Biochemist: The target is the preprotein translocase subunit SecB: MNVIGFNFTKIEASRSQEFKPGFTITTDIEFTDVREHALDVLKDGQAMIVSFLYRINYKDKKKDIATVYFEGDITLSVSKEEAKDITKQWKKRKLPNSFKIPFFNLILKKCTPKALIIEEDIGIPNHLPLPKIGPGQAPQEDEE

The starting binder is a nanobody, numbered sequentially along its chain: EVQLVESGGGLVQAGGSLRLSCVASGIKINLVPIAWYRQPPGNERDWVATIFSKDELYADSVKGRFTVSRDNAKNTLYLQMNSLEPEDTATYYCWDDFNEIWGQGTLVTVSS

The predicted pose of the binder on its target:
């Protein structure tokens, strides 16, 4: 399986006026659609599209007080045998487990930089740490 | 800085159980994919399990015997290993896939 395309279809964020410290952060990735690509330009394979959503929720107890949200499409080149297996599993709303870790990594790679910028723009703490340069940090010396 | 510290390894007889822990600092483990790998003596590191979002994923060799889980309040990843076999003998590592950070490893030895 090879990833041959990635496209965002929605980017959305919100913050409640009730936003306060003491929140927890959760994330969720869901795969929402699987389909064959209309154009079959692959000699011995099949182009397929897998749609996803990714949400980052800031929660005060049970209430969402901020959200960063993405939807997008992953375009794949797979063998015809793989395409049959993917289609069969998607009838049960599943994907092959061998695809999930690569898809998680790709989604995080594409979404995380945008999420960090958006979080700063709407005035919420970043969900992942940013690099810091602090007064107590010393350069590492090379010694043998 | 991100650090991962494994513990819970030891010597166990075949058929026994162990629970490994990986305590993280510098990142919240529920926000990134975190995995267990193992390195048998004289071999390369092999993927064991990954947890992220709603998914727990396992290598075929451990499916049904091992369970990955996490405690977000303690920022700790766990690997529950049941029905251990001598082939499970390895150094077990925690891996933060987002930051590309390995822990130091914890040795598991399964005797027959």
């Amino acid at each position: 399986m090879n990833v041959i395309g990635f496209n965002f279809t929605k980017i959305e964020a919100s913050r409640s006026q009730e936003f306060k410290p003491g929140f927890t952060i959760t994330t969720d990735i869901e795969f929402t659609d699987v389909r064959e690509h209309a154009l079959d330009v692959l000699k011995d394979g099949q182009a397929m599209i897998v749609s996803f959503l990714y949400r980052i929720n800031y929660k005060d107890k049970k209430k969402d007080i901020a959200t960063v949200y993405f939807e997008g499409d992953i375009t794949l080149s797979v063998s015809k045998e793989e395409a049959k297996d993917i289609t069969k599993q998607w009838k049960k709303r599943k994907l092959p487990n061998s695809f999930k870790i690569p898809f998680f990594n790709l989604i995080l790679k594409k979404c995380t930089p945008k999420a960090l910028i958006i979080e700063e723009d709407i005035g919420i703490p970043n969900h992942l740490p940013l690099p810091k340069i602090g007064p107590g940090q010393a350069p590492q010396e090379d010694e043998e | 800085e991100v650090q991962l510290v494994e513990s819970g390894g030891g010597l166990v007889q075949a058929g026994g159980s162990l629970r490994l822990s990986c305590v993280a600092s510098g990142i919240k483990i529920n926000l990134v994919p975190i995995a267990w790998y193992r390195q048998p003596p004289g071999n390369e590191r092999d993927w064991v399990a990954t947890i992220f979002s709603k998914d727990e994923l396992y290598a075929d060799s451990v499916k049904g015997r091992f369970t990955v889980s996490r405690d977000n309040a303690k920022n700790t990843l766990y690997l529950q290993m049941n029905s251990l076999e001598p082939e499970d003998t390895a150094t077990y590592y925690c891996w933060d896939d987002f930051n590309e950070i390995w822990g130091q490893g914890t040795l598991v030895t399964v005797s027959s």

Structural biologist: All the structures and binding effects here are computed predictions, not measurements.

Biochemist: Is the binder substitution L31Q expected to enhance or reduce affinity?

Structural biologist: It is expected to enhance it. In the binder's CDR1 loop, Leu31 rests against target Ile25, Thr26, Thr27, His127 and Leu128. Glutamine keeps the Leu128 contact and hydrogen-bonds to Thr27 and the Ile25 backbone, so its amide probably suits the polar groups along this target strand. A salt bridge from binder Lys54 to target Asp28 is lost, but this candidate becomes the parent sequence.

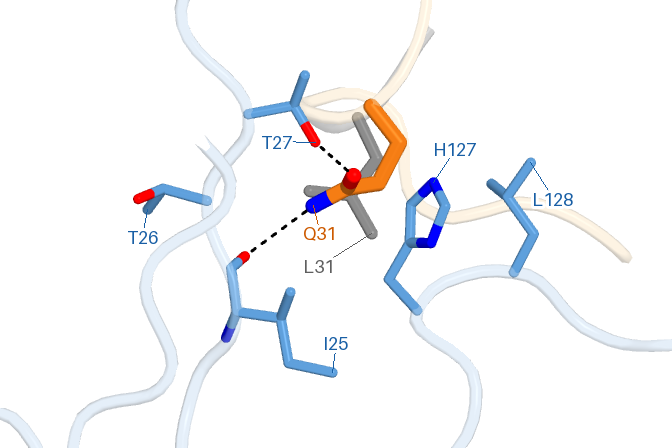
L31Q, with the old side chain in gray, the new one in orange, and target Ile25, Thr26, Thr27, His127 and Leu128 in blue. The close-ups each come from a single predicted structure, whose polar contacts are dashed; the text follows the consensus of the predictions, so the two can differ.

Biochemist: How would you classify the predicted effect of N30L/V32Y/L57S: enhancing, neutral or detrimental?

Structural biologist: Strongly detrimental. In the parent sequence, Asn30 hydrogen-bonds to the backbone of target Ile25, Val32 grazes target Leu108, and Leu57 in CDR2 lies against target Asn97, Lys100 and Ile101. The candidate cannot be placed reliably, so I can only infer that losing the amide and the leucine's packing contributes.

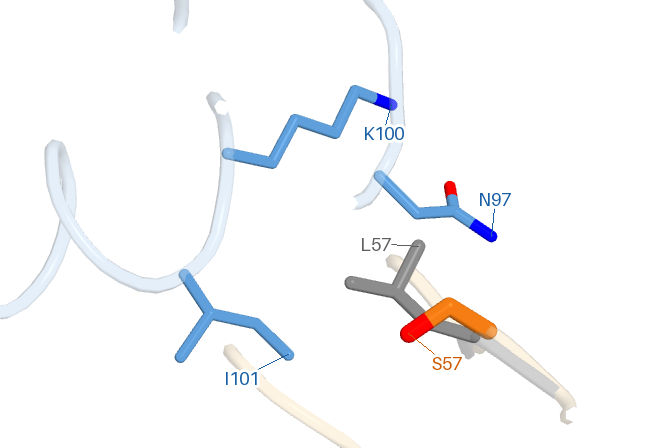
L57S overlaid on the parent's pose, near target Asn97, Lys100 and Ile101.

Biochemist: True or false: the N30G candidate and the parent sequence should bind about equally?

Structural biologist: False; the candidate is predicted to bind far worse. Glycine gives up the hydrogen bond to the backbone of target Ile25 and only brushes target Thr27. In this setting, the loop seems to lose an anchor with little in return.

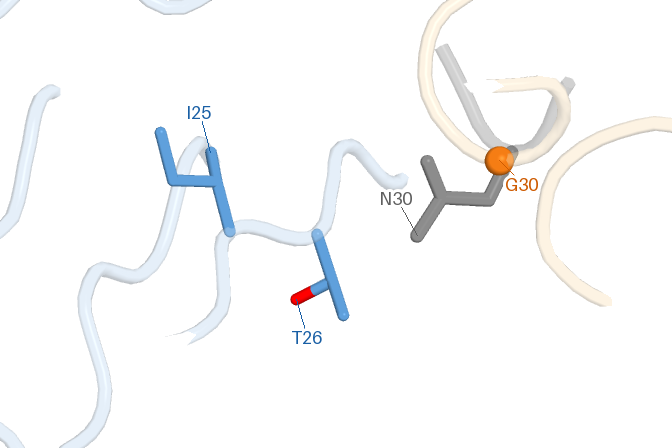
N30G beside target Ile25 and Thr26.

Biochemist: In what direction, if any, would G26Y/D55I/L57W move predicted binding?

Structural biologist: Sharply downward. Binder Gly26 hardly reaches target Pro129, but Asp55 forms a salt bridge with target Lys100 and touches Phe104 on the same helix. Isoleucine cannot supply that charge, and tryptophan needs more room than Leu57. Without a dependable pose, none of the three substitutions can be singled out.

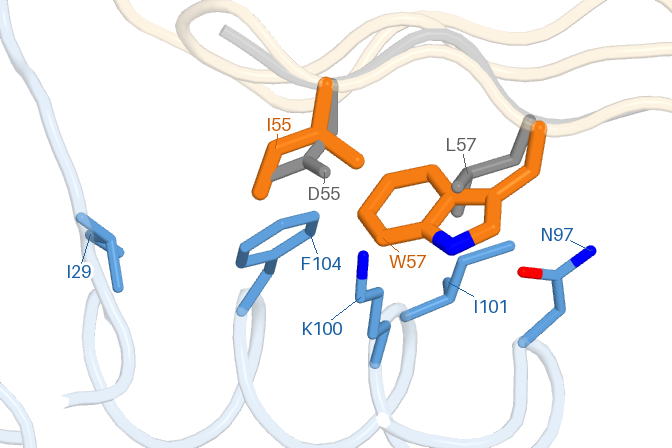
L57W and D55I superimposed on the parent's pose, with target Lys100, Ile101 and Phe104.

Biochemist: What do you predict V32L/S53N/D55T does to target engagement?

Structural biologist: Probably much weaker engagement. The parent's Ser53, in CDR2, hydrogen-bonds to target Asp28 and the Ile29 backbone. Asparagine may be too long for that geometry, while threonine at binder position 55 removes the charge facing target Lys100. No trustworthy complex emerges to test either idea, or to show what binder Leu32 does.

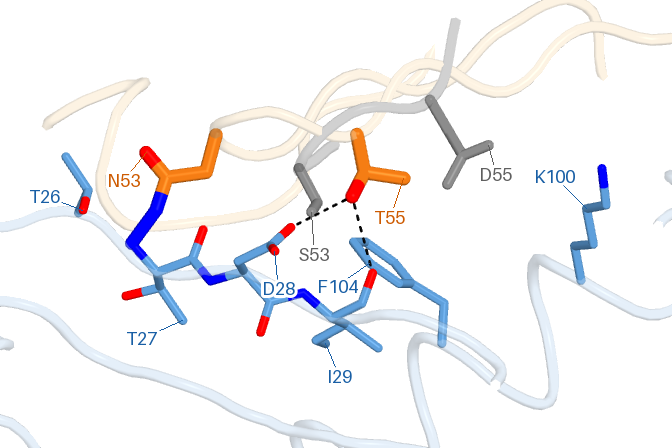
S53N and D55T with target Asp28, Ile29, Lys100 and Phe104.

Biochemist: Is L57F bad news for predicted binding?

Structural biologist: Yes, very bad news in this parent sequence. Binder Leu57 fits against target Asn97, Lys100 and Ile101, whereas the phenylalanine candidate finds no convincing placement. Both side chains are hydrophobic, and the contacts do not explain so large a drop.

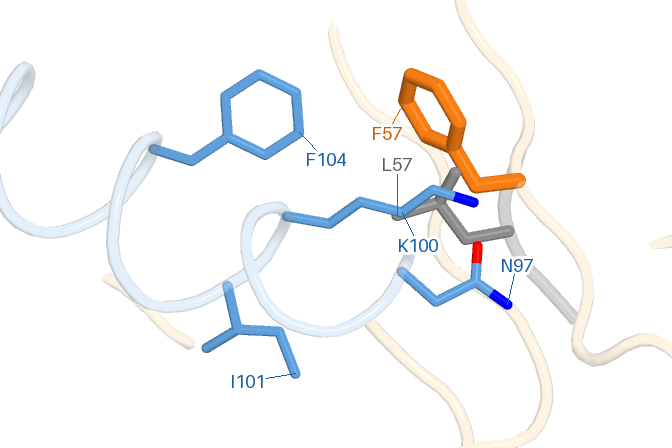
L57F near target Asn97, Lys100, Ile101 and Phe104.

Biochemist: Should N30G/Q31A/L57F enhance affinity or reduce it?

Structural biologist: It is expected to enhance it, and this becomes the parent sequence. The binder shifts its pose. The asparagine and glutamine amides are gone, but Gly30 now pairs backbone to backbone with target Thr27. Binder Ala31 also makes a backbone hydrogen bond to that threonine and nestles against target Ile25 and His127. Binder Phe57 keeps target Asn97 and Ile101 and trades Lys100 for the aromatic Phe104. Elsewhere, binder Lys28 reaches target Phe23 and Ile25, while binder Trp47 and Thr50 leave target Ile101.

N30G and L57F are each very damaging alone, so the gain belongs to the combination. Perhaps two small residues let CDR1 settle along the target strand in a pose that accommodates the ring.

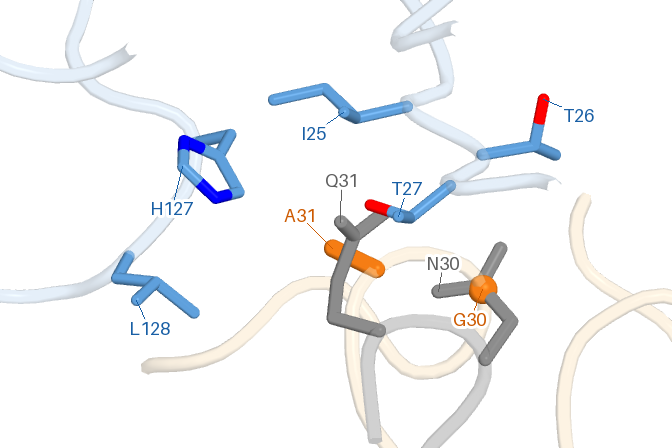
Q31A and N30G alongside target Ile25, Thr26, Thr27, His127 and Leu128.

Biochemist: Is G30R/A31L/P33H modelled as enhancing, neutral or detrimental?

Structural biologist: Severely detrimental. The parent's Gly30 and Ala31 hold target Thr27 through their backbones, and its Pro33 lightly touches target Leu108. Three larger side chains may prevent that close approach, although the candidate has no reliable pose to confirm it.

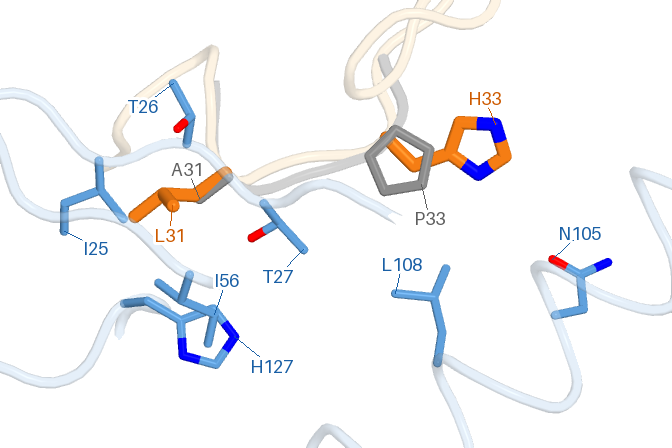
A31L and P33H laid onto the parent's pose, with target Ile25, Thr27, Leu108 and His127.

Biochemist: Suppose I claim that A31L alone leaves binding about the same. True or false?

Structural biologist: False; predicted binding is far worse. Binder Ala31 tucks against target Ile25 and His127, and with leucine the complex is no longer well defined. Leucine is the starting residue here, but it appears too bulky for the arrangement that alanine allows.

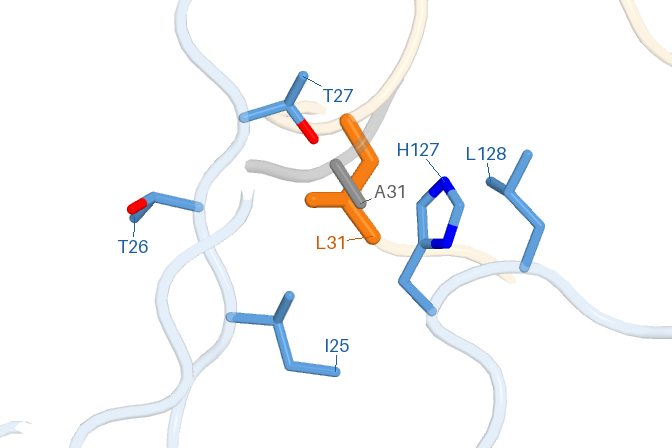
A31L among target Ile25, Thr26, Thr27, His127 and Leu128.

Biochemist: Which way, if either, does F52I/F57L move computed affinity?

Structural biologist: Steeply down. In CDR2, Phe52 spans the target's strand and helix, touching Thr27, Ile29, Phe104 and Leu108; isoleucine retains only Phe104. Binder Leu57 keeps target Ile101 but loses Asn97 and Phe104. The polar links from binder Ser53 and Lys54 to target Asp28 also disappear. The rings probably fill this largely hydrophobic surface better, though their contributions cannot be separated.

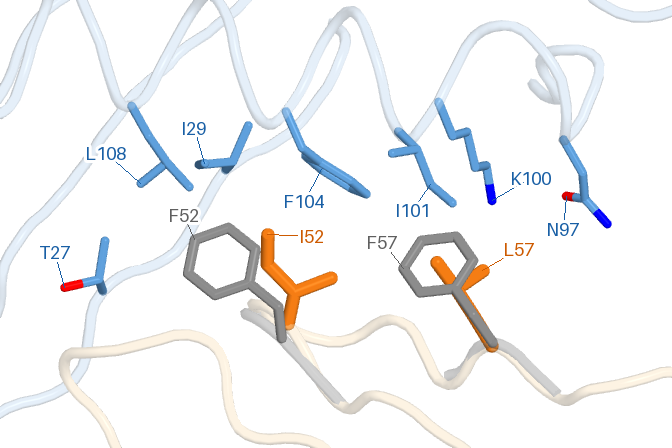
F52I and F57L facing target Thr27, Ile29, Ile101, Phe104 and Leu108.

Biochemist: What is the predicted consequence of G30L/F57R for engagement?

Structural biologist: Probably a large loss. Leucine could crowd the backbone pairing between binder Gly30 and target Thr27. Arginine replaces a ring resting on target Ile101 and Phe104, and would bring positive charge near target Lys100. Both explanations are tentative, because the candidate's placement is uncertain.

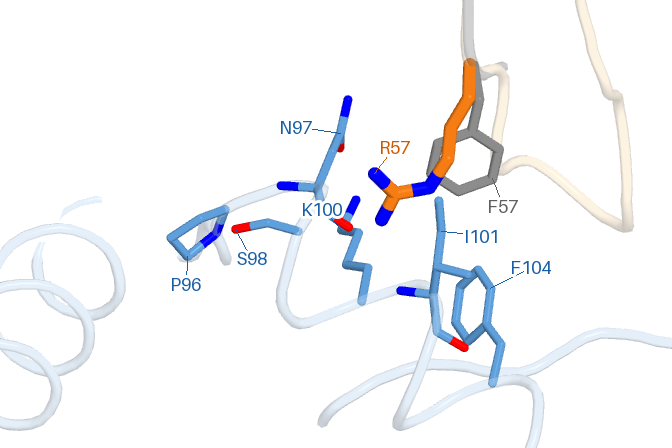
F57R mapped onto the parent's pose, near target Asn97, Lys100, Ile101 and Phe104.

Biochemist: Would K28H/N99S be bad news for binding?

Structural biologist: No, the prediction is good news, and both substitutions enter the parent sequence. In CDR1, His28 keeps the lysine's contacts with target Phe23 and Ile25 but loses its hydrogen bond to the Phe23 backbone. In CDR3, Asn99 skims target Pro129, while Ser99 has no consistent partner. These contacts do not explain the gain or reveal which substitution provides it.

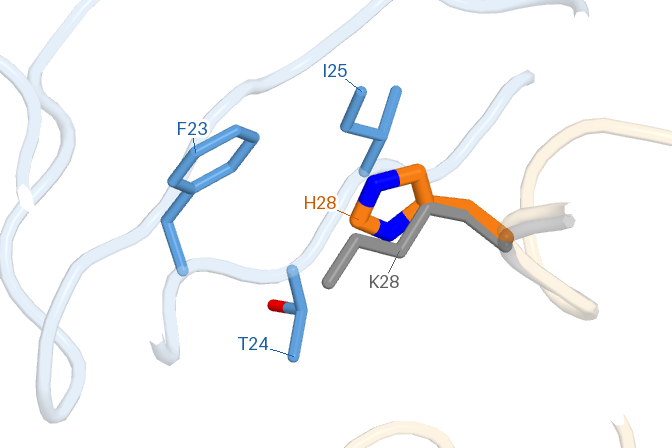
K28H next to target Phe23, Thr24 and Ile25.

Biochemist: Is F98L expected to raise or lower affinity?

Structural biologist: It is expected to do neither. Phe98 in CDR3 covers target Leu128 and Pro129, and leucine keeps only Leu128. A smaller hydrophobic side chain seems adequate against this target loop, but with no clear gain, the parent sequence retains Phe98.

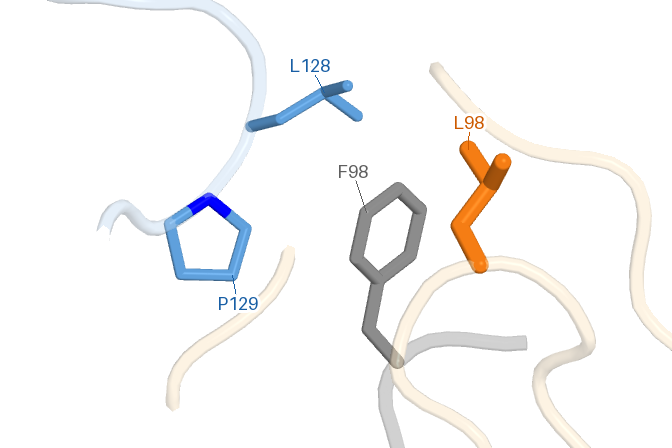
F98L beside target Leu128 and Pro129.

Biochemist: How do the predictions class G30S/S53K: enhancing, neutral or detrimental?

Structural biologist: Highly detrimental. Both binder positions grip the same target strand, Gly30 at Thr27 and Ser53 at Asp28 and Ile29. Lysine might look attractive beside target Asp28, but it is unlikely to reproduce serine's short hydrogen-bonding reach. No credible pose is available to divide the blame.

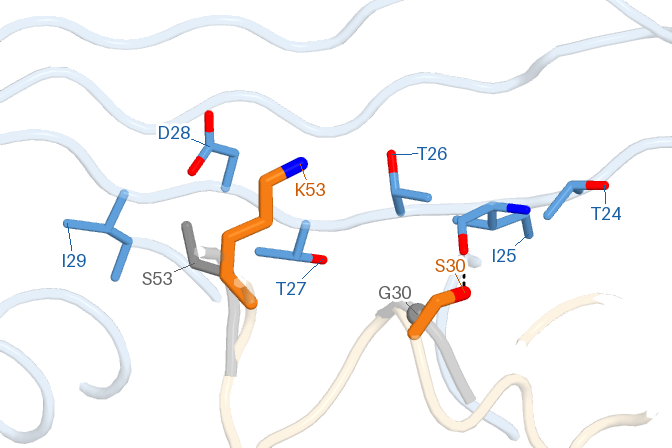
G30S and S53K along the target strand from Thr24 to Ile29.

Biochemist: True or false: G30A/K54G/F98I binds about as well as the parent sequence?

Structural biologist: False; it is predicted to bind worse. Binder Ala30 preserves the backbone bond with target Thr27 and adds contact with Thr26. However, binder Gly54 loses the lysine's salt bridge to target Glu30, and binder Ile98 keeps target Leu128 without Pro129. Hydrogen bonds from binder Ala31 to target Ile25 and from binder Ser53 to target Asp28 also go. The lost polar links may account for the decline, but no substitution is isolated.

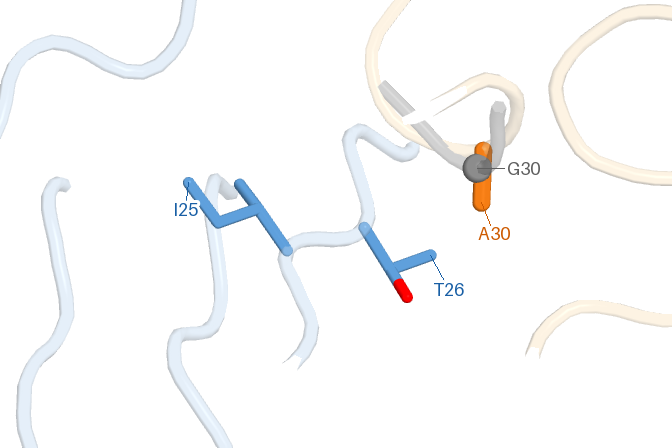
G30A near target Ile25 and Thr26.

Biochemist: With His28 and Ser99 now in the binder, in what direction, if any, does A31L move binding?

Structural biologist: Far downward again, in the prediction. Binder Leu31 keeps the backbone hydrogen bond to target Thr27 and reaches His127 and Leu128. It loses alanine's packing and backbone pairing with target Ile25, and binder His28 leaves target Phe23. This suggests that leucine lifts part of CDR1 off the strand.

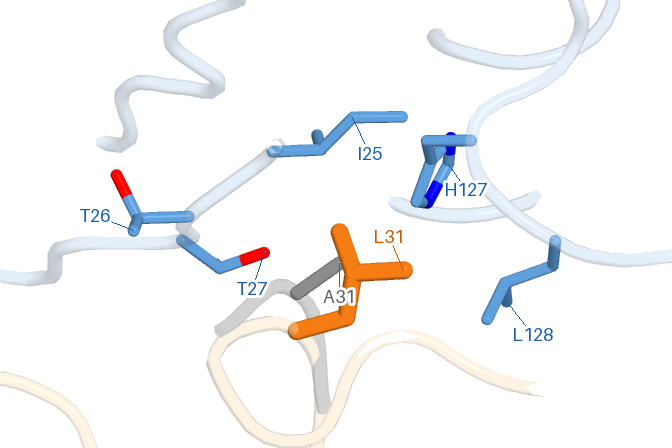
A31L with target Ile25, Thr26, Thr27, His127 and Leu128.

Biochemist: What would you predict for engagement with G26P/F57S?

Structural biologist: Probably weaker engagement. Neither new residue keeps a stable contact. Binder Gly26 has only a glancing touch on target Pro129 to lose, whereas binder Phe57 covers target Ile101 and Phe104. Losing the ring is a plausible cause, though proline could also restrict CDR1.

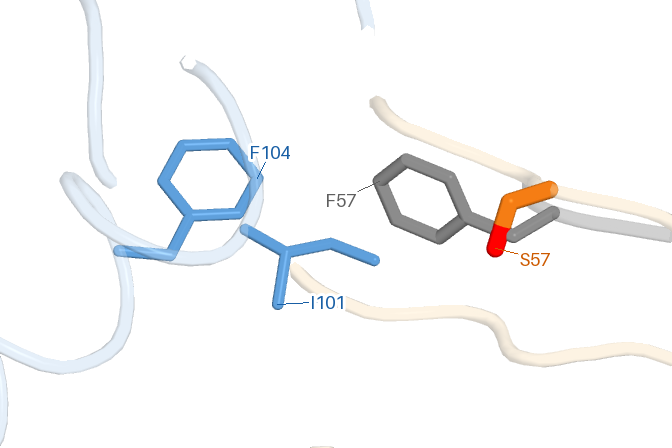
F57S opposite target Ile101 and Phe104.

Biochemist: Does G30N/A31L/F57L spell bad news for modelled binding?

Structural biologist: Yes, by a wide margin. These are the starting residues, and much of their original contact pattern returns. Binder Asn30 bonds to the backbone of target Ile25, binder Leu31 leans on target Ile25, Thr26, His127 and Leu128, and their backbone pairing with the strand disappears. Binder Leu57 touches target Asn97, Lys100 and Ile101 but misses Phe104, and binder His28 loses target Phe23 and Ile25. That supports the idea that the three positions set the pose together.

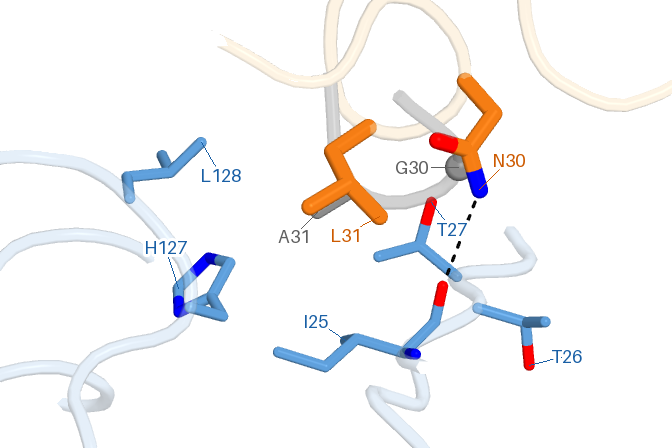
A31L and G30N beside target Ile25, Thr26, Thr27, His127 and Leu128.

Biochemist: Which candidate is best overall?

Structural biologist: The one carrying K28H/N30G/L31A/L57F/N99S relative to the start. It is predicted to bind far better than the starting nanobody, with a confidently modelled interface. Its sequence is: EVQLVESGGGLVQAGGSLRLSCVASGIHIGAVPIAWYRQPPGNERDWVATIFSKDEFYADSVKGRFTVSRDNAKNTLYLQMNSLEPEDTATYYCWDDFSEIWGQGTLVTVSS

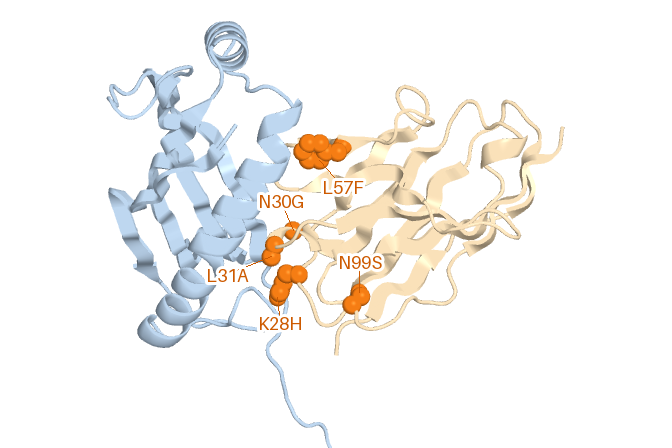
The whole final complex, with the target in pale blue, the binder in pale orange, and side chains that differ from the start as orange spheres.

Biochemist: So what does SecB want from a binder?

Structural biologist: The predictions favor a CDR1 that pairs its backbone with target Ile25 and Thr27. Binder Gly30 and Ala31 do this in combination with Phe57, whose ring lies on target Ile101 and Phe104. They also favor an aromatic binder Phe52 bridging strand and helix, and His28, introduced together with Ser99, against target Phe23 and Ile25.

Around that core, the favored binder keeps a small hydrogen-bonding Ser53 at target Asp28 and Ile29, a positive Lys54 facing target Glu30, and a negative Asp55 facing target Lys100, although these are only ever changed alongside other positions. Binder position 98 accepts either phenylalanine or leucine against target Leu128.

The predictions disfavor leucine at binder position 31, and combinations that add bulk at 30, remove the CDR2 rings or strip its polar contacts. They also warn against taking Gly30 or Phe57 out of context, since neither helps when introduced alone.